The target was the Zona occludens toxin N-terminal domain-containing protein from Bacillales.

Target sequence: MNVMAFTGFLGSGKTAGASVFAKAYQQRSGCTLYSNYGLQGAKMFSKLDDFKDIARQPSSILVLDEAHMDFDARSFSSNHVKFFTQVSYYLRKMRCTLILTTPNFGDIDSRIRGITNILVQVTKRNGYFYYDMFDLQSDRFLKTMRFRVENLEYYGEQIFDTTKMVTPIEIPDKKGDFKDFLDELKLISENYSVSAARQSPLAVGV

Starting nanobody, numbered sequentially along the chain: DVQLQESGGGLVQAGGSLRLSCAASGSLDSMLKVGWWRQAPGKEREFVARIDEDGKIRLADSVKGRFTISIDSAENTLALQMNRLKPEDTAVYYCFALRNIYYWGQGTQVTVSS

Predicted structure:
């Protein structure tokens, strides 16, 4: 339901902008923050099995930097396809909001593109980063936000390491292991108590 | 990188018809989405119609049954046929395409007089 994508050329402020949006939502909602790039205040996310931890939280935000490495990888197994075909269902069951970055939204698998709610076009000009926001489900232009480059770059340097390489998410290859993962994930999500719903994050987007 | 140019706007009486056309520098068949937005004076830009990469068409509720969207692959143009026009349809109409990012044209004015 709540999938937000930041797209733009290298050095355009995608990761910094996604980080700002994620931390702002965390501050309002008290949700648990996860990232694959060492975002300050976030738990590390590196493998599909880490979704079990996400499923145990009342609500979570997952920020995936360089998502095209995971959603356009040539080494996709049948398990990759199975999971990502139903990714919106799994995200909802885990109460997880996904924020992703990619240089080219067209390189993202069509199934992920199809469930993306908000597309943020990121450009850099005249000393500002510009964030043009679009509702992909209704194809509406929403608004433009901007931040001074020096301010956002300084903030970004305080909250993540811009030099660290992001690696693809590890996914189980064996059918038995993947089925066990899905069964366990479903069980964890079904056993979650009603009291945690009071701490659900606000919806990402409009 | 993708350039879009709208044409066919103008003044028309209520109940009349107009056909808008959009020429593109890149292949429209290769886009993730192509379509039309419009913006009336003092209002926010709103969705009108689109064709997605699977050829599926979506129209805004306010124009269903009156507007038709199509691609002419041979001419690489996107068209919006607007029938039974109402004063509420008065707006600047923008052609858009989504490839790596959204692109849009300069817009063409449509004015529907009562």
């Amino acid at each position: 339901m709540n999938v937000m994508a930041f797209t733009g050329f290298l050095g355009s402020g995608k990761t910094a902008g996604a980080s700002v949006f994620a931390k702002a939502y965390q501050q309002r909602s008290g949700c648990t923050l996860y990232s694959n790039y060492g975002l300050q205040g976030a738990k590390m996310f590196s493998k599909l099995d880490d979704f079990k931890d996400i499923a145990r939280q009342p609500s979570s935000i997952l920020v995936l930097d360089e998502a095209h490495m995971d959603f356009d990888a040539r080494s996709f197994s049948s398990n990759h396809v199975k999971f990502f075909t139903q990714v919106s269902y799994y995200l909802r069951k885990m109460r997880c909001t996904l924020i992703l970055t990619t240089p080219n939204f067209g390189d993202i698998d069509s199934r992920i593109r199809g469930i993306t709610n908000i597309l943020v076009q990121v450009t850099k000009r005249n000393g500002y980063f510009y964030y043009d926001m679009f509702d992909l489900q209704s194809d509406r232009f929403l608004k433009t936000m901007r931040f001074r480059v020096e301010n956002l770059e300084y903030y970004g340097e305080q909250i993540f390491d811009t030099t660290k390489m992001v690696t693809p998410i590890e996914i189980p290859d064996k059918k038995g292991d993947f089925k066990d993962f899905l069964d366990e994930l479903k069980l964890i999500s079904e056993n979650y108590s009603v009291s945690a719903a009071r701490q659900s994050p606000l919806a990402v987007g409009v | 990188d993708v350039q879009l140019q709208e044409s066919g706007g103008g003044l028309v009486q209520a109940g009349g018809s107009l056909r808008l056309s959009c020429a593109a520098s890149g292949s429209l068949d290769s886009m993730l989405k192509v379509g039309w937005w419009r913006q009336a004076p003092g209002k926010e830009r709103e969705f009108v119609a689109r064709i997605d990469e699977d050829g599926k068409i979506r129209l805004a509720d306010s124009v269903k049954g009156r507007f038709t969207i199509s691609i002419d692959s041979a001419e690489n143009t996107l068209a919006l046929q607007m029938n039974r026009l109402k004063p509420e349809d008065t707006a600047v109409y923008y052609c858009f395409a989504l490839r790596n990012i959204y692109y849009w044209g300069q817009g063409t004015q449509v004015t529907v007089s009562s």

None of these binders was made or assayed, so every structure and binding effect described is a prediction.

## Mutant 1: K33P

K33P was predicted to be harmful, and the starting design remained the current lead. In CDR1, K33 had formed a salt bridge with target D139 and a hydrogen bond to the backbone of target L136. Proline can make neither and may also have distorted the loop, though the mutant could not be placed reliably enough to tell.

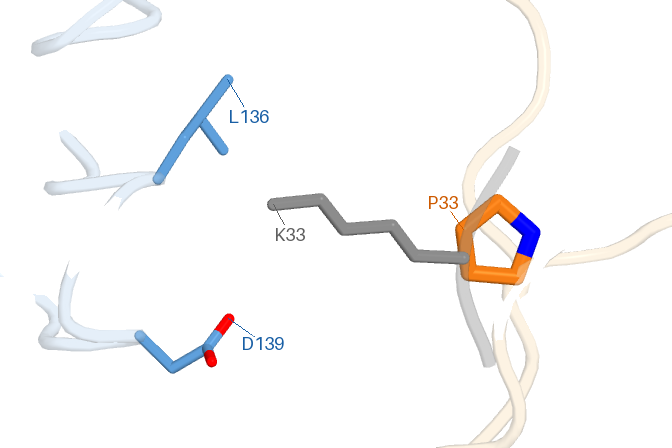
K33P near target L136 and D139, with the old side chain in gray, the new one in orange and target residues in blue. Throughout, dashed lines are the polar contacts of just the one model drawn; the text follows the consensus of the predictions, so the two can differ.

## Mutant 2: L32I+R50K

Computed binding went up with L32I+R50K, which became the current lead. In CDR1, isoleucine rested against target R113 as leucine had. In CDR2, lysine preserved arginine's packing and salt bridge with target D139. Both changes kept the chemistry while altering the shape, but these contacts did not explain the gain or show which change supplied it.

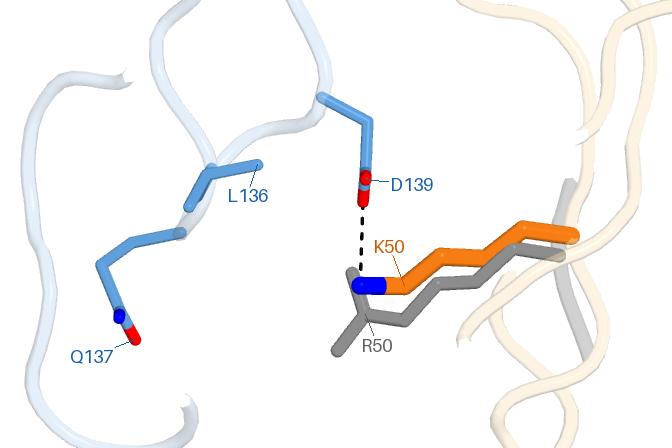
R50K beside target L136, Q137 and D139.

## Mutant 3: L98I

L98I lowered computed binding and was dropped. In CDR3, L98 had grazed target L119 and L136, and isoleucine added only a light touch on target F105. Binder R99 and N100 gained backbone hydrogen bonds to target G106 and F105, while binder Y102 lost its packing against L136. Branching closer to the backbone may have shifted the loop unfavorably.

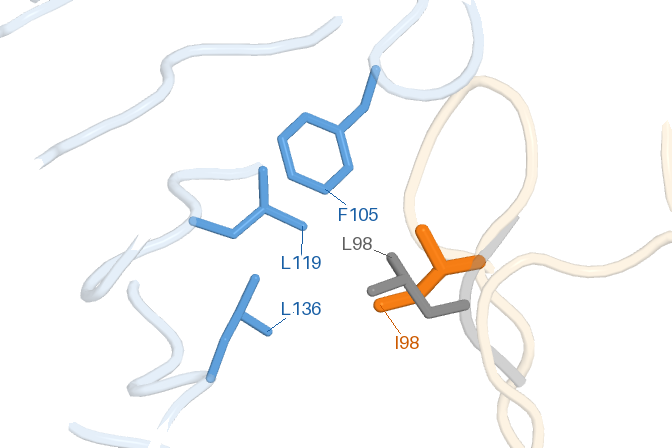
L98I among target F105, L119 and L136.

## Mutant 4: I32T

With I32T, computed binding fell sharply, so isoleucine stayed. It had lain against target R113, whose side chain offers a nonpolar stem beneath its charged tip. The mutant had no dependable pose, but smaller, more polar threonine probably covered that surface less well than either leucine or isoleucine.

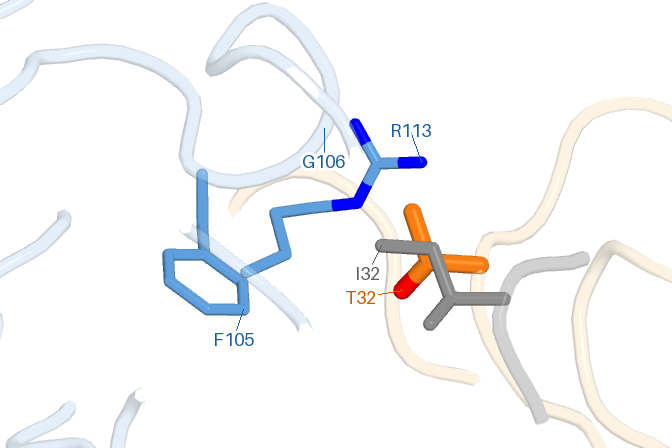
I32T near target F105, G106 and R113.

## Mutant 5: K50M

K50M was predicted to be harmless but brought no gain, and the current lead kept its lysine. Methionine gave up the salt bridge to target D139 and only brushed that residue. The charge at position 50 therefore seemed dispensable here, perhaps because binder K33 could still pair with the same aspartate.

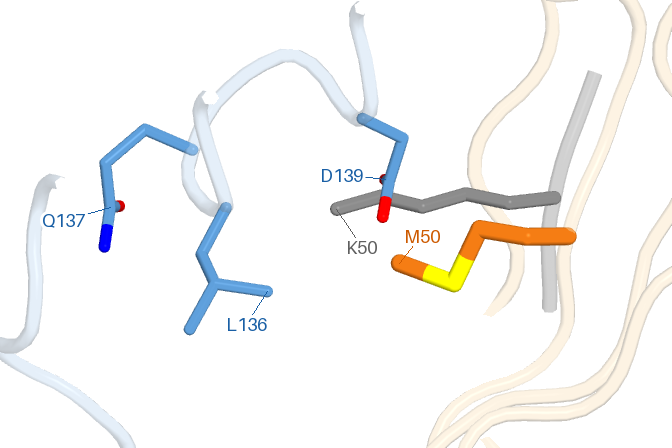
K50M beside target L136, Q137 and D139.

## Mutant 6: L98K+Y103W

The CDR3 pair L98K+Y103W was predicted to be harmful and was set aside. L98 had lightly touched target L119 and L136, and Y103 had skimmed target F9. A charge beside those leucines or a larger ring beside the phenylalanine could have been costly, but the changes were not separated and the new pose was uncertain.

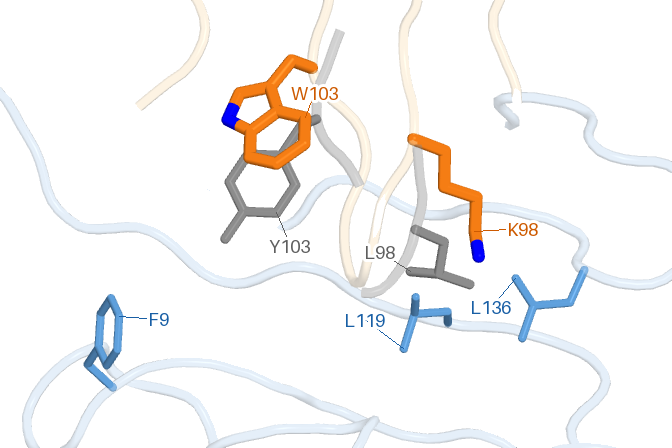
L98K+Y103W with target F9, L119 and L136.

## Mutant 7: K50H+E53Y

Computed binding went down steeply for K50H+E53Y, leaving the current lead in place. These CDR2 changes removed the charges behind the salt bridges from K50 to target D139 and from E53 to target R113. No reliable pose emerged. Since methionine had been tolerated at 50, the likelier causes were the loss of E53 or the poor fit of either new ring.

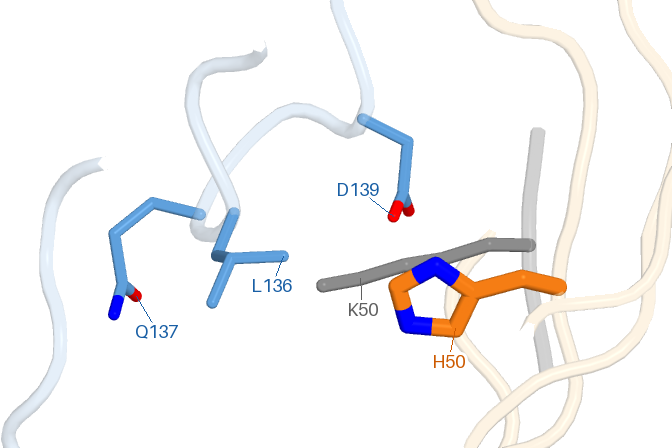
K50H near target L136, Q137 and D139.

## Mutant 8: K33A+R58P

K33A+R58P left computed binding about level and was not adopted. K33 lost its bonds to target L136 and D139, and R58 in CDR2 lost its hydrogen bond to the backbone of target S138. Neither replacement held a lasting contact, though new backbone bonds from binder R99 and N100 to target G106 and F105 may have compensated. The result suggested that the earlier cost of K33P owed something to proline itself.

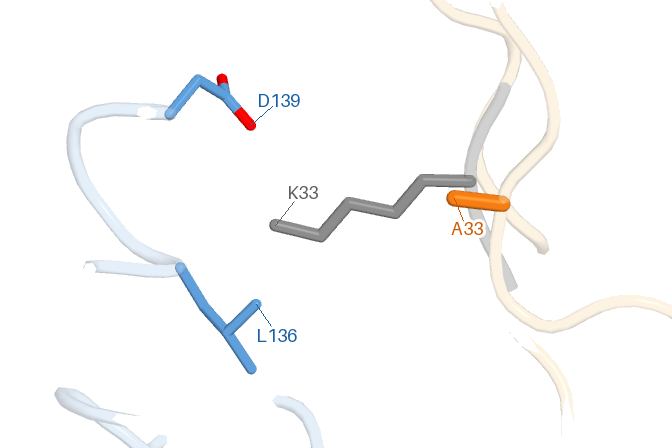
K33A near target L136 and D139.

## Mutant 9: Y102D

Y102D was predicted to be very harmful and was discarded. In CDR3, Y102 had nestled against target L119, F134 and L136, with its backbone hydrogen bonded to target Q121. The mutant's placement was unreliable, but aspartate would have put a short, charged side chain on a hydrophobic patch, close to the like charge of target D139.

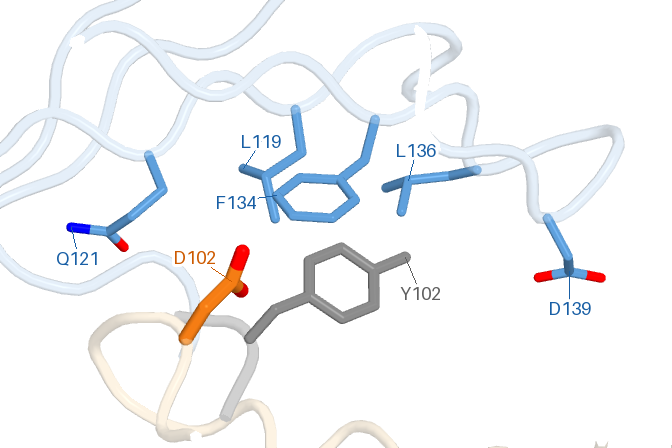
Y102D with target L119, Q121, F134, L136 and D139.

## Mutant 10: R58S+N100L

R58S+N100L brought a large drop in computed binding and was not kept. R58 had bonded to the backbone of target S138. N100, in CDR3, had contacted target F9 and N104 and made a backbone hydrogen bond to target T7. There was no trustworthy pose to inspect, but the earlier tolerance of proline at 58 cast more suspicion on leucine at 100.

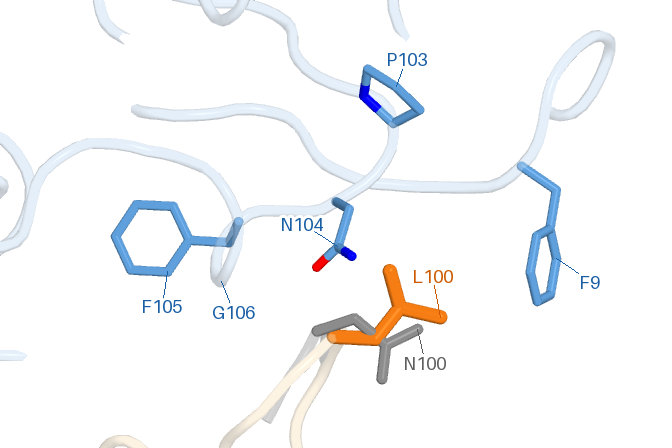
N100L near target F9, P103, N104, F105 and G106.

## Mutant 11: N100Y+I101L

Computed binding also went down with N100Y+I101L, so the current lead stood. N100 had sat by target T7, F9 and N104, and its CDR3 neighbor I101 against target F9 and Q121. A bulky ring at 100 or altered branching at 101 may have disturbed the loop's fit. With both changed and the pose unresolved, neither could be singled out.

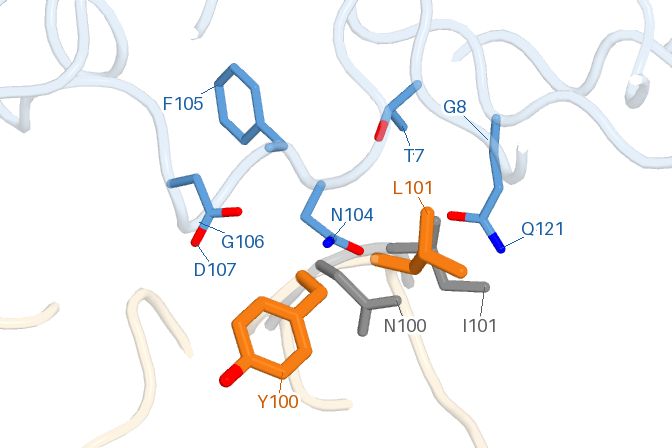
N100Y+I101L with target T7, G8, N104, F105, G106 and Q121.

## Mutant 12: R58G

R58G was predicted to be neutral and was not carried forward. Glycine lost the hydrogen bond to the backbone of target S138 and made no steady contact in its place. Arginine at 58 thus appeared to add little in this design, which strengthened the suspicion that N100L had driven the fall in mutant 10.

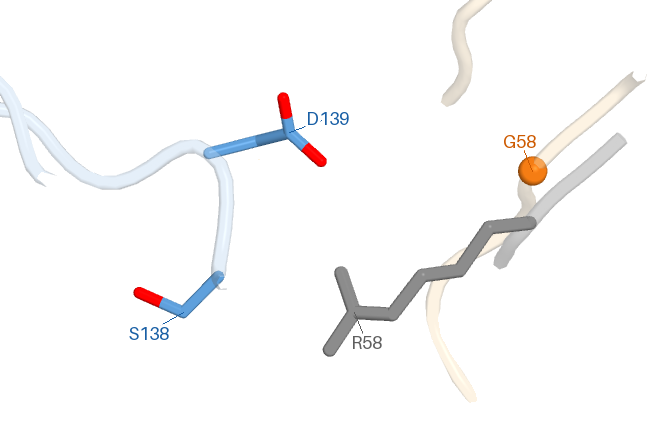
R58G near target S138 and D139.

## Mutant 13: Y102I

Y102I raised computed binding substantially and became the current lead. Isoleucine gave up contact with target L136 but kept the packing on target L119 and F134 and the backbone bond to target Q121. Binder L98 now pressed against target F105, and binder R99 and N100 bonded backbone to backbone with target G106 and F105. Binder K33 lost its bonds to L136 and D139.

A compact hydrophobic side chain probably let CDR3 settle more closely. The new backbone bonds were unlikely to be the whole reason, since they had appeared in mutants 3 and 8 without a gain.

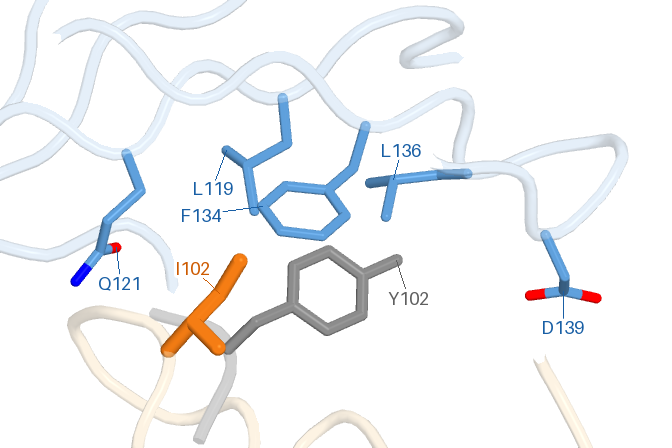
Y102I with target L119, Q121, F134, L136 and D139.

## Mutant 14: K50Y+R58H

K50Y+R58H was predicted to be strongly harmful and was dropped. In the current lead, both K50 and R58 formed salt bridges with target D139. Tyrosine still touched the aspartate and hydrogen bonded to it, while histidine made no lasting contact. Binder K33 regained its bridge to D139, but that did not rescue the mutant. Losing both charges together, or accommodating the rings, may have cost more than the earlier single changes at these positions.

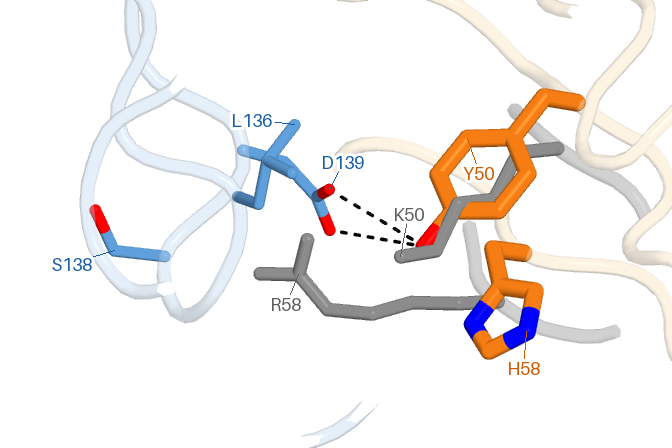
K50Y+R58H near target L136, S138 and D139.

## Mutant 15: D29T+K33R

Computed binding went up with the CDR1 pair D29T+K33R, making it the current lead. Position 29 had no steady target contact before or after. K33 had also been disengaged, whereas arginine formed a salt bridge with target D139 and a hydrogen bond to the backbone of target L136. Its longer reach and broad charged tip offered a plausible explanation, though an indirect effect of D29T could not be excluded.

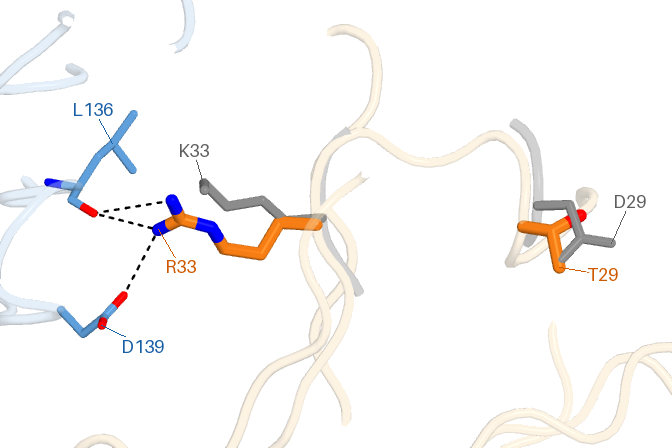
D29T+K33R with target L136 and D139.

## Mutant 16: I102Y

The reversion I102Y was predicted to be harmful, so isoleucine was retained. Tyrosine recovered contact with target L136 but no longer packed against target Q121, although the backbone bond survived. Binder L98 and N100 lost their packing and backbone bond, respectively, with target F105, and binder I101 came away from target T7. This supported the inference that the ring compromised the fit of the surrounding loop.

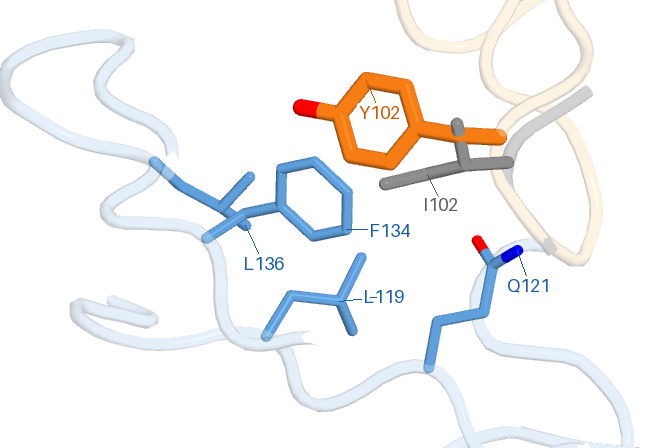
I102Y with target L119, Q121, F134 and L136.

## Final design

Mutant 15 was the best overall, carrying D29T+L32I+K33R+R50K+Y102I. Its computed binding was far above that of the start, and its interface was modelled with confidence.

Final sequence: DVQLQESGGGLVQAGGSLRLSCAASGSLTSMIRVGWWRQAPGKEREFVAKIDEDGKIRLADSVKGRFTISIDSAENTLALQMNRLKPEDTAVYYCFALRNIIYWGQGTQVTVSS

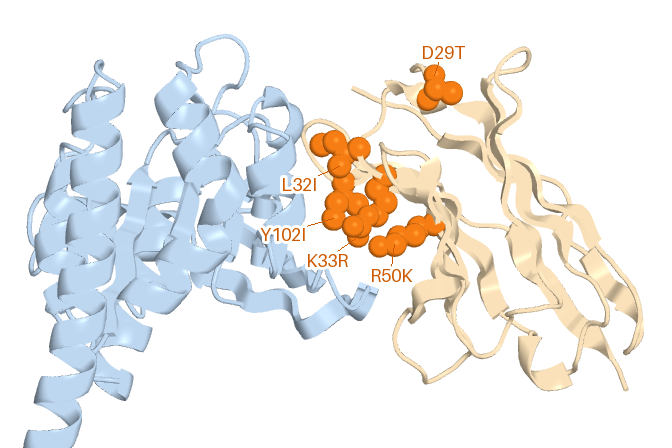
The final complex, with the target in pale blue, the binder in pale orange and side chains that differ from the start as orange spheres.

## What the predictions favored

The predictions favored a compact, hydrophobic CDR3 face. The clearest preference was at binder position 102, against target L119 and F134, where isoleucine beat tyrosine and aspartate fared badly. Leucine was preferred to isoleucine at 98, beside target F105 and L119. Binder residues 99 to 102 supplied backbone hydrogen bonds to target G106, F105, T7 and Q121. N100 and I101 were best left alone, although they were changed only in pairs.

At target R113, the predictions favored a nonpolar side chain at binder position 32, with acidic E53 supplying a salt bridge. Around target D139, they favored basic residues, ending with R33, K50 and R58. Each of those positions had tolerated a neutral residue in an earlier design, so no single charge appeared essential. Framework W37, F47 and W104 were never varied and together covered target F134 and D139 to F141.

The changes to avoid were proline at 33, threonine at 32, isoleucine at 98 and aspartate or tyrosine at 102. Pairs that introduced a ring at 50, a lysine at 98 or a larger hydrophobic residue at 100 were also predicted to weaken binding.